# Substitutions in a nanobody designed against a DUF7668 domain

Target, from a Sphingomonas DUF7668 domain-containing protein: MTPDAIEKVVFRLLEALADGEYATAIRKCSNSRLTADDLDRTISIYGRTIIKPPLHLFEHLDCVAIQGRADPAWSVRAPLWTLEEGRSDLTLELTVTEVNRSLFTEIDDLKVM

Starting nanobody, 117 residues: QVQLVESGGGLVQSGDSLRLSCTASGRISDLLKVGWYRQAPGKRRELVADIRRSGSINYADSVKGRFTISRDNTKDTVYLQMNSLKPEDTAVYYCNAVTLRRLTQYWGKGTQVTVSS

Predicted complex (target, then binder):
């Protein structure tokens, strides 16, 4: 069972991407390997209309616990959703870490899986 | 890296047809998508058509019903059949390829299409 908190963080990130608010998406994260321009360019090149994810997002996430960490952490793969095709193969990769009941999120990549 | 070579451009009259070809230096079945953009004088470069690895095709509204994109994976070539050409179709046409996973773009040098009335 993926914690509700992870689902909420991912939902809000995907929502920001669907709204074209890439700087906002970066600011919602503790860290990011990608800039707002990287996100914008990748989505533009992909060439689909990104839409908000479904409300029951968790069943579409691939969450894997990362072993050997001082704090609990998860590798999360979240497909973006498109008007044209629904669930897409364009995937947001995140690392989520829980420290003192707070979630810290890093954007690792945005790529086709 | 991928090299793209366009051919088939030229000067034609309104109502004529042209067929553009784009041959890739690598296997086009390994790319996310291959397609055509065009840029007319004083305008920004715009998508004309692309074909994805999956076979899914996208057309600009201005060319739907007149242009047809196709591919031949055995020849690593993508074609744009342009029918019922209009002066508004006058532009440099560029082949564009996007790599799988990293989404790196490659562009051809372009081929001029000129449609006179």
């Amino acid at each position: 069972m993926t914690p509700d908190a992870i689902e909420k963080v991912v939902f809000r990130l995907l929502e920001a991407l669907a709204d074209g608010e890439y700087a906002t998406a970066i600011r919602k994260c503790s860290n990011s390997r990608l800039t707002a321009d990287d996100l914008d360019r990748t989505i533009s090149i992909y060439g689909r209309t990104i839409i908000k994810p479904p409300l029951h997002l968790f069943e579409h996430l691939d969450c894997v616990a990362i072993q050997g960490r001082a704090d609990p952490a998860w590798s999360v793969r979240a497909p973006l959703w498109t008007l044209e095709e629904g669930r897409s193969d364009l995937t947001l990769e995140l690392t989520v870490t829980e420290v003192n009941r707070s979630l810290f999120t890093e954007i690792d990549d945005l790529k086709v899986m | 890296q991928v090299q793209l070579v366009e051919s088939g451009g030229g000067l034609v009259q309104s109502g004529d047809s042209l067929r553009l070809s784009c041959t890739a230096s690598g296997r086009i079945s390994d790319l996310l998508k291959v397609g055509w953009y065009r840029q007319a004088p004083g305008k920004r470069r715009e998508l004309v058509a692309d074909i994805r690895r999956s076979g899914s095709i996208n057309y600009a509204d201005s060319v739907k019903g007149r242009f047809t994109i196709s591919r031949d994976n055995t020849k690593d070539t993508v074609y744009l059949q342009m029918n019922s050409l209009k002066p508004e179709d006058t532009a440099v046409y560029y082949c564009n390829a996007v790599t799988l996973r990293r989404l790196t773009q490659y562009w051809g040098k372009g081929t001029q299409v000129t449609v006179s009335s």

The site on the target comprised the helical residues Arg41, Thr42, Ile45 and Tyr46, the strand residues Asp109 and Lys111, and the loop residues Gly47, Arg48, Glu85, Asp89, Leu90, Val112 and Met113. Both chains are numbered sequentially, without an antibody numbering scheme. All structures and binding outcomes here were computed, and none was measured.

Every substitution was made in the nanobody, on the best design so far. At first this was the starting sequence, which could not be placed on the target with confidence.

## Positions across the three CDR loops

The first design had valine in place of Leu32 in CDR1 and alanine in place of Gln105 in CDR3, and it was predicted to bind worse. Both substitutions shortened a side chain, but with no reliable pose before or after, neither could be singled out. The starting sequence was retained.

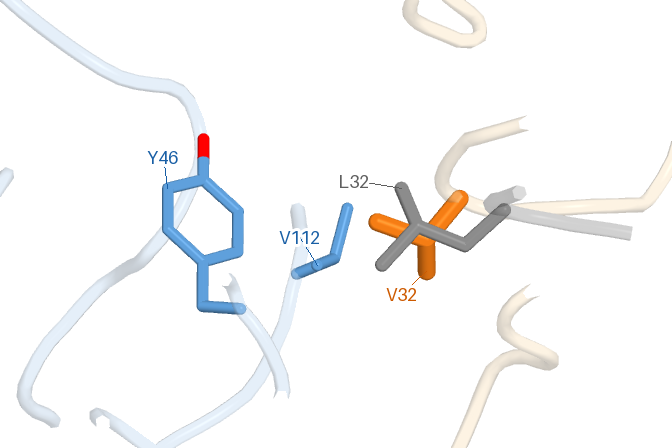
Valine in place of Leu32 with the target's Tyr46 and Val112, showing the old side chain in gray, the new in orange and the target's residues in blue. These views use one predicted model apiece and draw its polar contacts as dashes; some don't hold up in repeat predictions, and the text doesn't count them.

With serine in place of Val98 in CDR3, computed binding went down. A small hydroxyl-bearing side chain had replaced a branched hydrophobic one, and the placement on the target stayed uncertain.

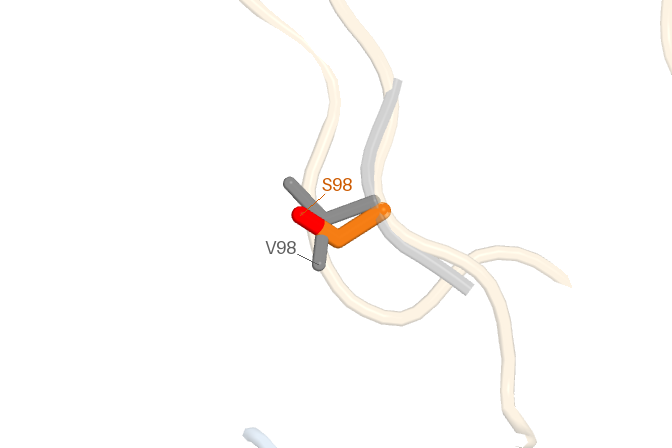
Serine in place of Val98, with the old binder laid onto the new pose and no target residue near enough to draw.

Glutamine in place of Val98 was also predicted to bind worse, again without a dependable pose. Since a short and a long polar residue had both been rejected, the position may have favored hydrophobic character.

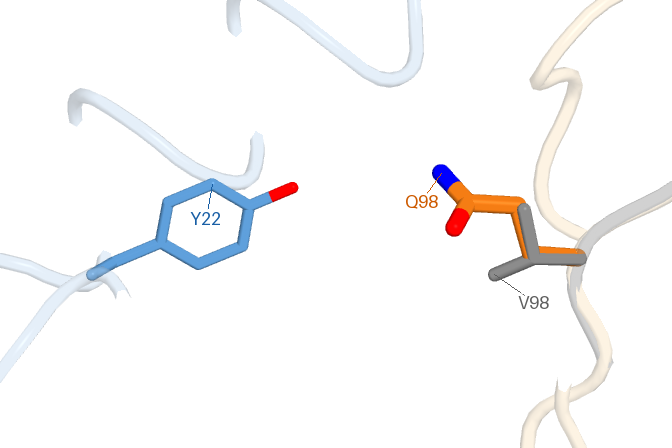
Glutamine in place of Val98 with the target's Tyr22, the old binder being laid onto the new pose.

Glycine in place of Arg52 in CDR2 lowered computed binding. It removed a long, charged hydrogen-bond donor and allowed the backbone more freedom, but no trustworthy model showed which effect mattered.

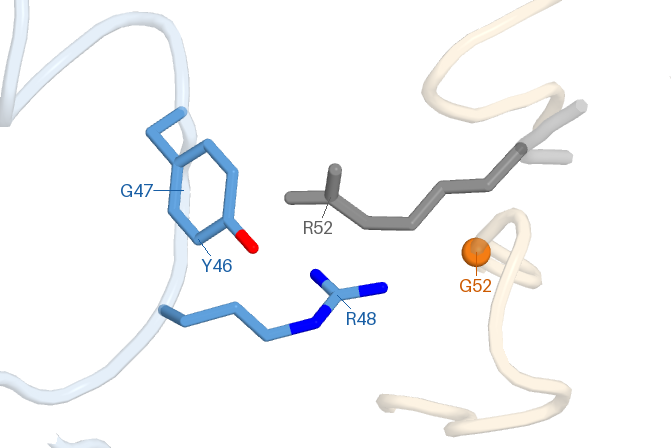
Glycine in place of Arg52, with the target's Tyr46, Gly47 and Arg48.

A design with threonine in place of Leu103 in CDR3 was predicted to bind worse. Threonine offers less nonpolar surface than leucine, a plausible cost, although the pose was too uncertain to tie it to any contact.

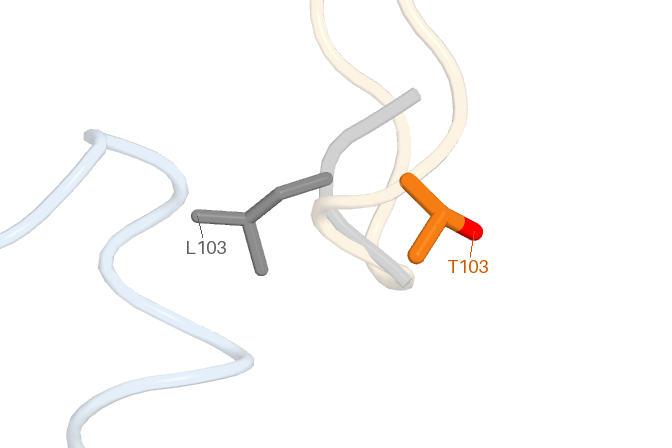
Threonine in place of Leu103, with the old binder laid onto the new pose and no target residue within drawing range.

For isoleucine in place of Lys33 in CDR1, computed binding fell. A flexible side chain ending in an amino group had become a compact hydrocarbon. No convincing complex emerged to explain the result, and the starting sequence remained the best design so far.

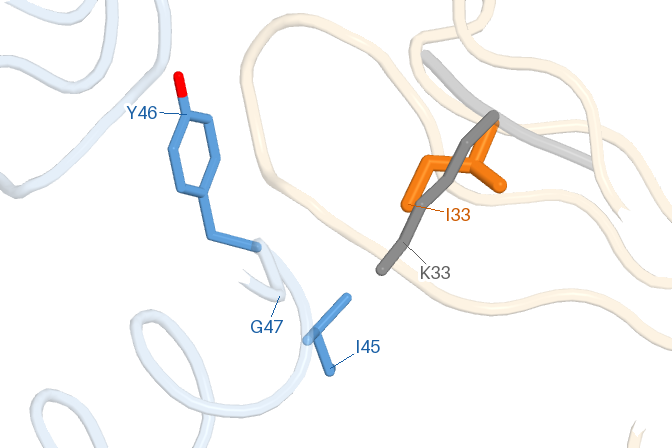
Isoleucine in place of Lys33, with the target's Ile45, Tyr46 and Gly47.

The next design combined aspartate in place of Asn58 in CDR2 with proline in place of Leu100 in CDR3, and it was predicted to bind better. The nanobody now adopted a well-defined pose, in which Asp58 formed a salt bridge with the target's Arg48 and Pro100 rested against the target's Val112. The acid complemented a positive charge, and the proline may have stiffened CDR3, but their contributions could not be separated. Both were carried forward.

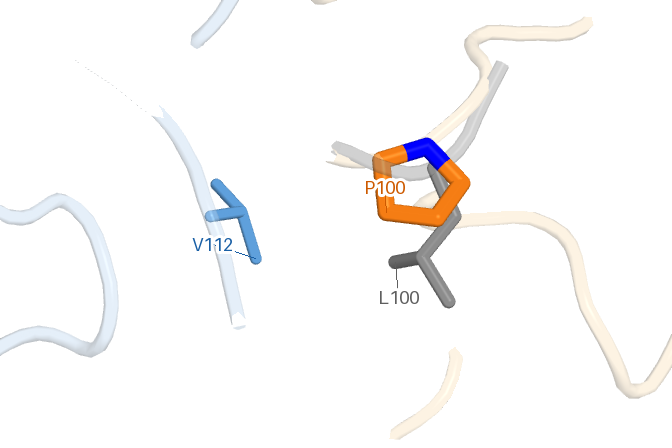
Proline in place of Leu100, with the target's Val112.

## CDR3 and the target's helix and C-terminal segment

Tyrosine in place of Leu103 sent computed binding sharply down. The leucine had nestled among the target's Thr42, Ile45, Tyr46, Lys111 and Val112, whereas the variant could no longer be reliably positioned. This largely nonpolar space probably could not accommodate a rigid ring tipped with a hydroxyl. Together with the threonine result, this suggested a need for a medium-sized aliphatic side chain.

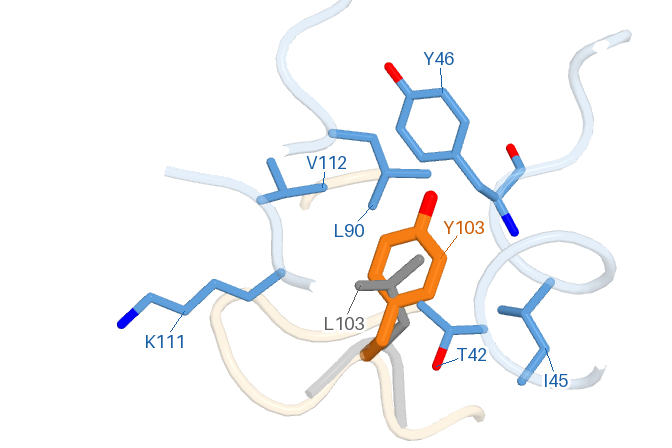
Tyrosine in place of Leu103, laid onto the earlier design's pose, with target residues including Thr42, Ile45, Tyr46 and Val112.

With proline in place of Arg101, the nanobody was predicted to bind better. The arginine had made a backbone-to-backbone hydrogen bond with the target's Val112. Proline preserved that bond and added packing against the target's Lys111, although the nanobody's Leu103 lost touch with the target's Ile45 and Lys111. The ring may have held the loop in a suitable shape, and removing a positive charge near a lysine may also have helped. This became the best design so far.

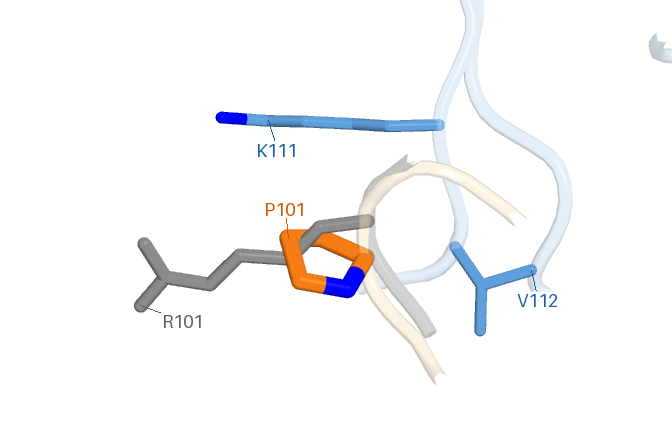
Proline in place of Arg101, with the target's Lys111 and Val112.

## CDR2, CDR3 and the target's acidic residues

Lysine in place of Arg53 in CDR2 was predicted to bind far worse. The arginine had formed a salt bridge with the target's Asp89, and with lysine the pose became unreliable. Because the charge was conserved, the loss probably reflected arginine's longer reach or its flat guanidinium group, which can donate hydrogen bonds in several directions. Arg53 was kept.

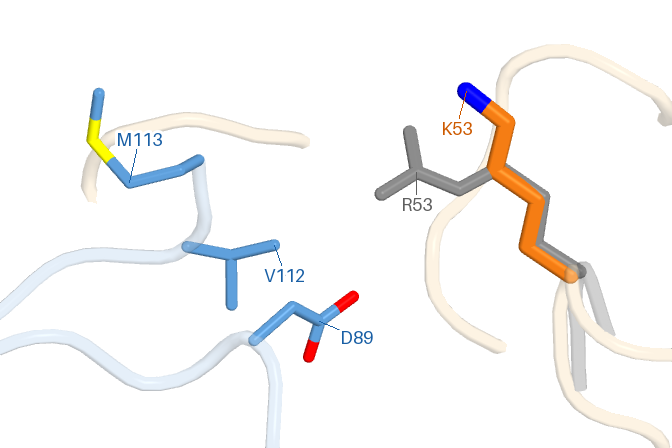
Lysine in place of Arg53, laid onto the earlier design's pose, with the target's Asp89, Val112 and Met113.

Computed binding was essentially unchanged with lysine in place of Arg102 in CDR3. The lysine reproduced the arginine's salt bridge with the target's Asp109 and also lay against that residue. An exchange that was costly at position 53 was thus tolerated here, though it was not adopted.

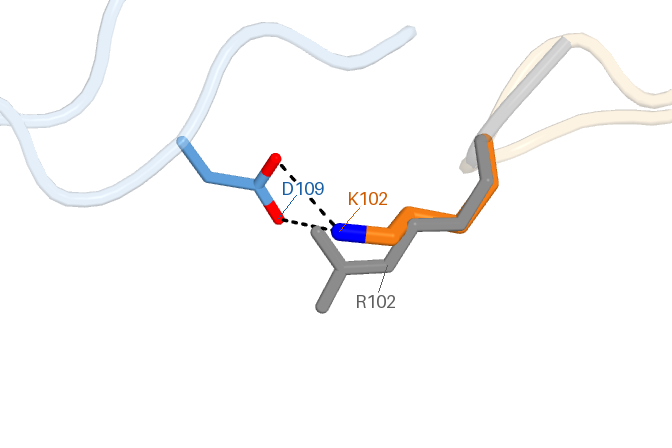
Lysine in place of Arg102, with the target's Asp109.

Histidine in place of Ser54 in CDR2 left computed binding about level. The serine had only grazed the target's Glu85, and the histidine merely brushed the target's Asp89. A hydrogen bond from the nanobody's Ser56 to the target's Arg48 disappeared with no evident net cost. Position 54 appeared peripheral, and serine stayed.

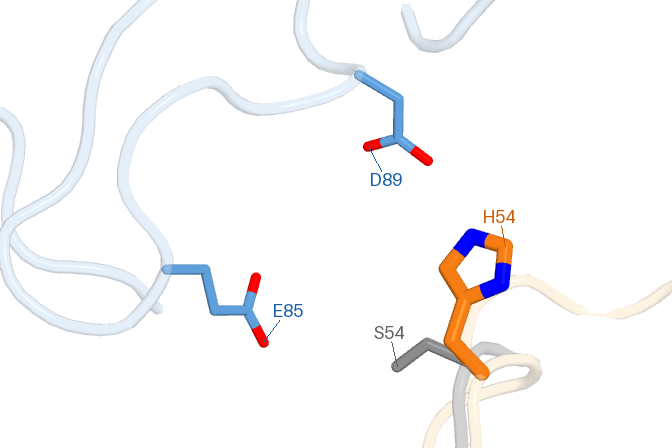
Histidine in place of Ser54, with the target's Glu85 and Asp89.

A design with serine in place of Arg102 was predicted to bind about as well as the best design so far. The salt bridge with the target's Asp109 was lost, and serine made no lasting contact instead. That ion pair evidently contributed little, perhaps because water competes effectively for exposed charges. With no gain from the substitution, Arg102 remained.

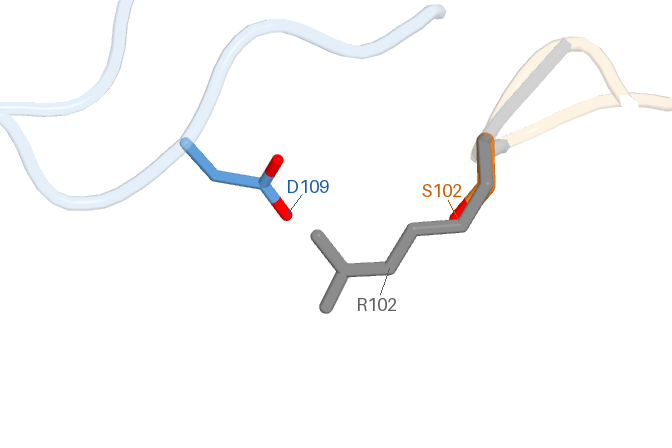
Serine in place of Arg102, with the target's Asp109.

## The loops around the target's Ile45, Tyr46 and Val112

Isoleucine in place of Gln105 brought computed binding down. Both side chains lay against the target's Ile45. The variant even gained a hydrogen bond from the nanobody's Arg53 to the backbone of the target's Met113, and Leu103 again reached the target's Ile45. The contacts therefore did not explain the decline, and glutamine was retained.

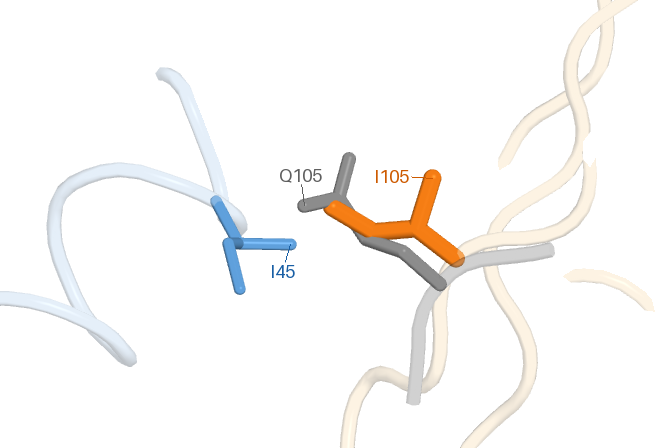
Isoleucine in place of Gln105, with the target's Ile45.

When the nanobody carried phenylalanine in place of Leu32, computed binding went up. Like the leucine, the phenylalanine pressed against the target's Tyr46 and Val112. In CDR3, Leu103 regained contact with the target's Ile45, while Pro100 no longer touched the target's Val112. The broader aromatic side chain plausibly covered this hydrophobic patch more fully, and it was carried forward in the new best design so far.

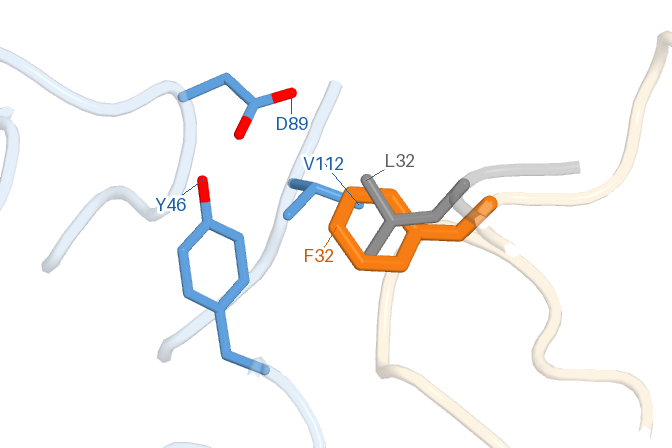
Phenylalanine in place of Leu32, with the target's Tyr46, Asp89 and Val112.

Threonine in place of Ser54 made no appreciable difference to computed binding. Neither residue kept up a contact with the target, so the extra methyl group had no apparent partner. As with histidine, the position seemed to lie at the margin of the interface, and serine was kept.

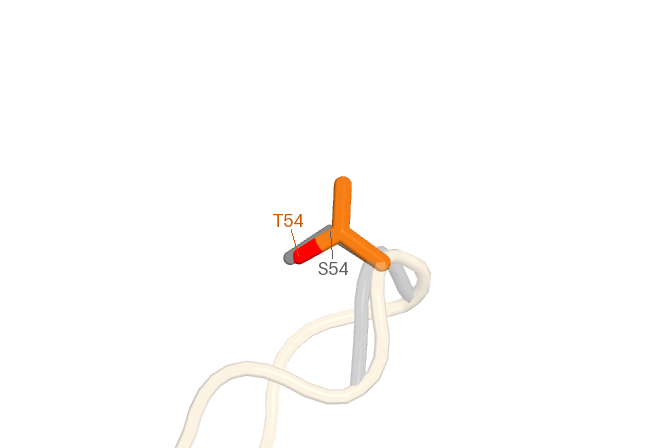
Threonine in place of Ser54, with no target residue close enough to be shown.

Asparagine in place of Arg52, together with phenylalanine in place of Leu103, was predicted to bind much worse, and the complex lost its well-defined pose. Arg52 had donated hydrogen bonds to the backbone of the target's Tyr46 and Gly47, and had lain against the target's Arg48 despite their like charges. Leu103 had been seated among the target's Thr42, Ile45, Tyr46 and Val112. Asparagine may have been too short, or phenylalanine too bulky. Either reading agreed with earlier designs, but the pair did not reveal which applied, and it was discarded.

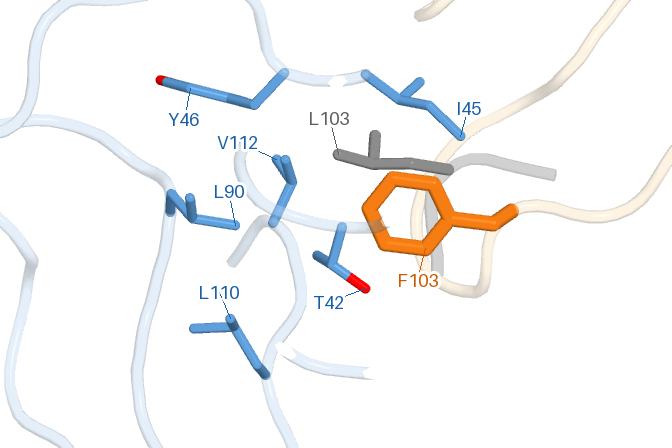
Phenylalanine in place of Leu103, with target residues including Thr42, Ile45, Tyr46 and Val112.

With methionine in place of Gln105, computed binding held roughly steady. Methionine leaned on the target's Ile45 as glutamine had, so added hydrophobicity brought no evident benefit and the substitution was not adopted. Both residues are long and flexible, which suggests that isoleucine's branching near the backbone may have been its drawback.

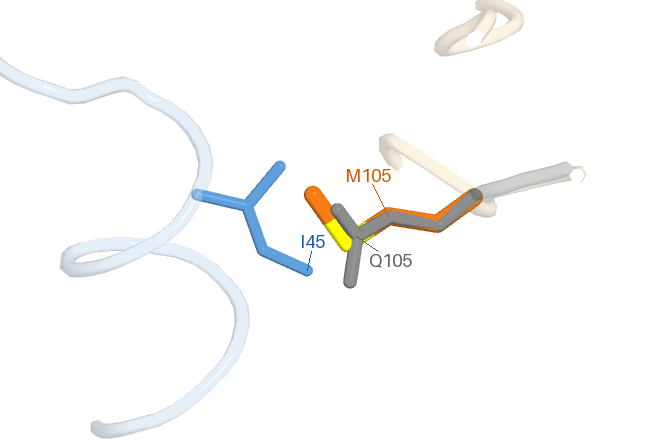
Methionine in place of Gln105, with the target's Ile45.

## The resulting interface

The best design overall differed from the start by Phe32, Asp58, Pro100 and Pro101. It was predicted to bind far better than the starting nanobody, and its interface was modelled with confidence.

Final nanobody: QVQLVESGGGLVQSGDSLRLSCTASGRISDLFKVGWYRQAPGKRRELVADIRRSGSIDYADSVKGRFTISRDNTKDTVYLQMNSLKPEDTAVYYCNAVTPPRLTQYWGKGTQVTVSS

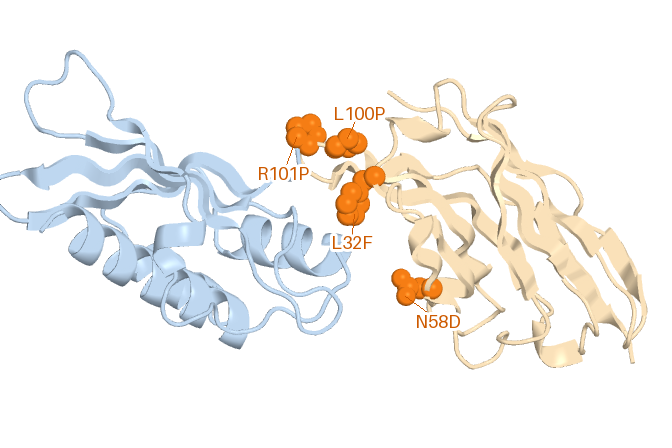
The whole final complex, with the target in pale blue, the binder in pale orange and the side chains that differ from the start as orange spheres.

The predictions favored close nonpolar packing on the target's Ile45, Tyr46 and Val112. On the nanobody, this meant aromatic Phe32 against Tyr46 and Val112, aliphatic Leu103 against that patch and Thr42, and Val98 and an unbranched residue at position 105 against Ile45. Proline was favored at position 101, where it packed on the target's Lys111 and kept the backbone hydrogen bond to Val112.

Around this core, the predictions favored long hydrogen-bond donors. The nanobody's Lys33 reached the backbone of the target's Ile45, Arg52 that of Tyr46 and Gly47, and Arg53 both the Asp89 side chain and the Met113 backbone. Asp58, opposite the target's Arg48, and Pro100 were supported only as a pair, while positions 54 and 102 tolerated every substitution tried.

The predictions argued most strongly against lysine at position 53 and tyrosine at 103. They also disfavored threonine at 103, polar residues at 98, glycine at 52, and isoleucine at 33 or 105. For this target, they rewarded a suitable side-chain shape more consistently than charge or hydrophobicity alone.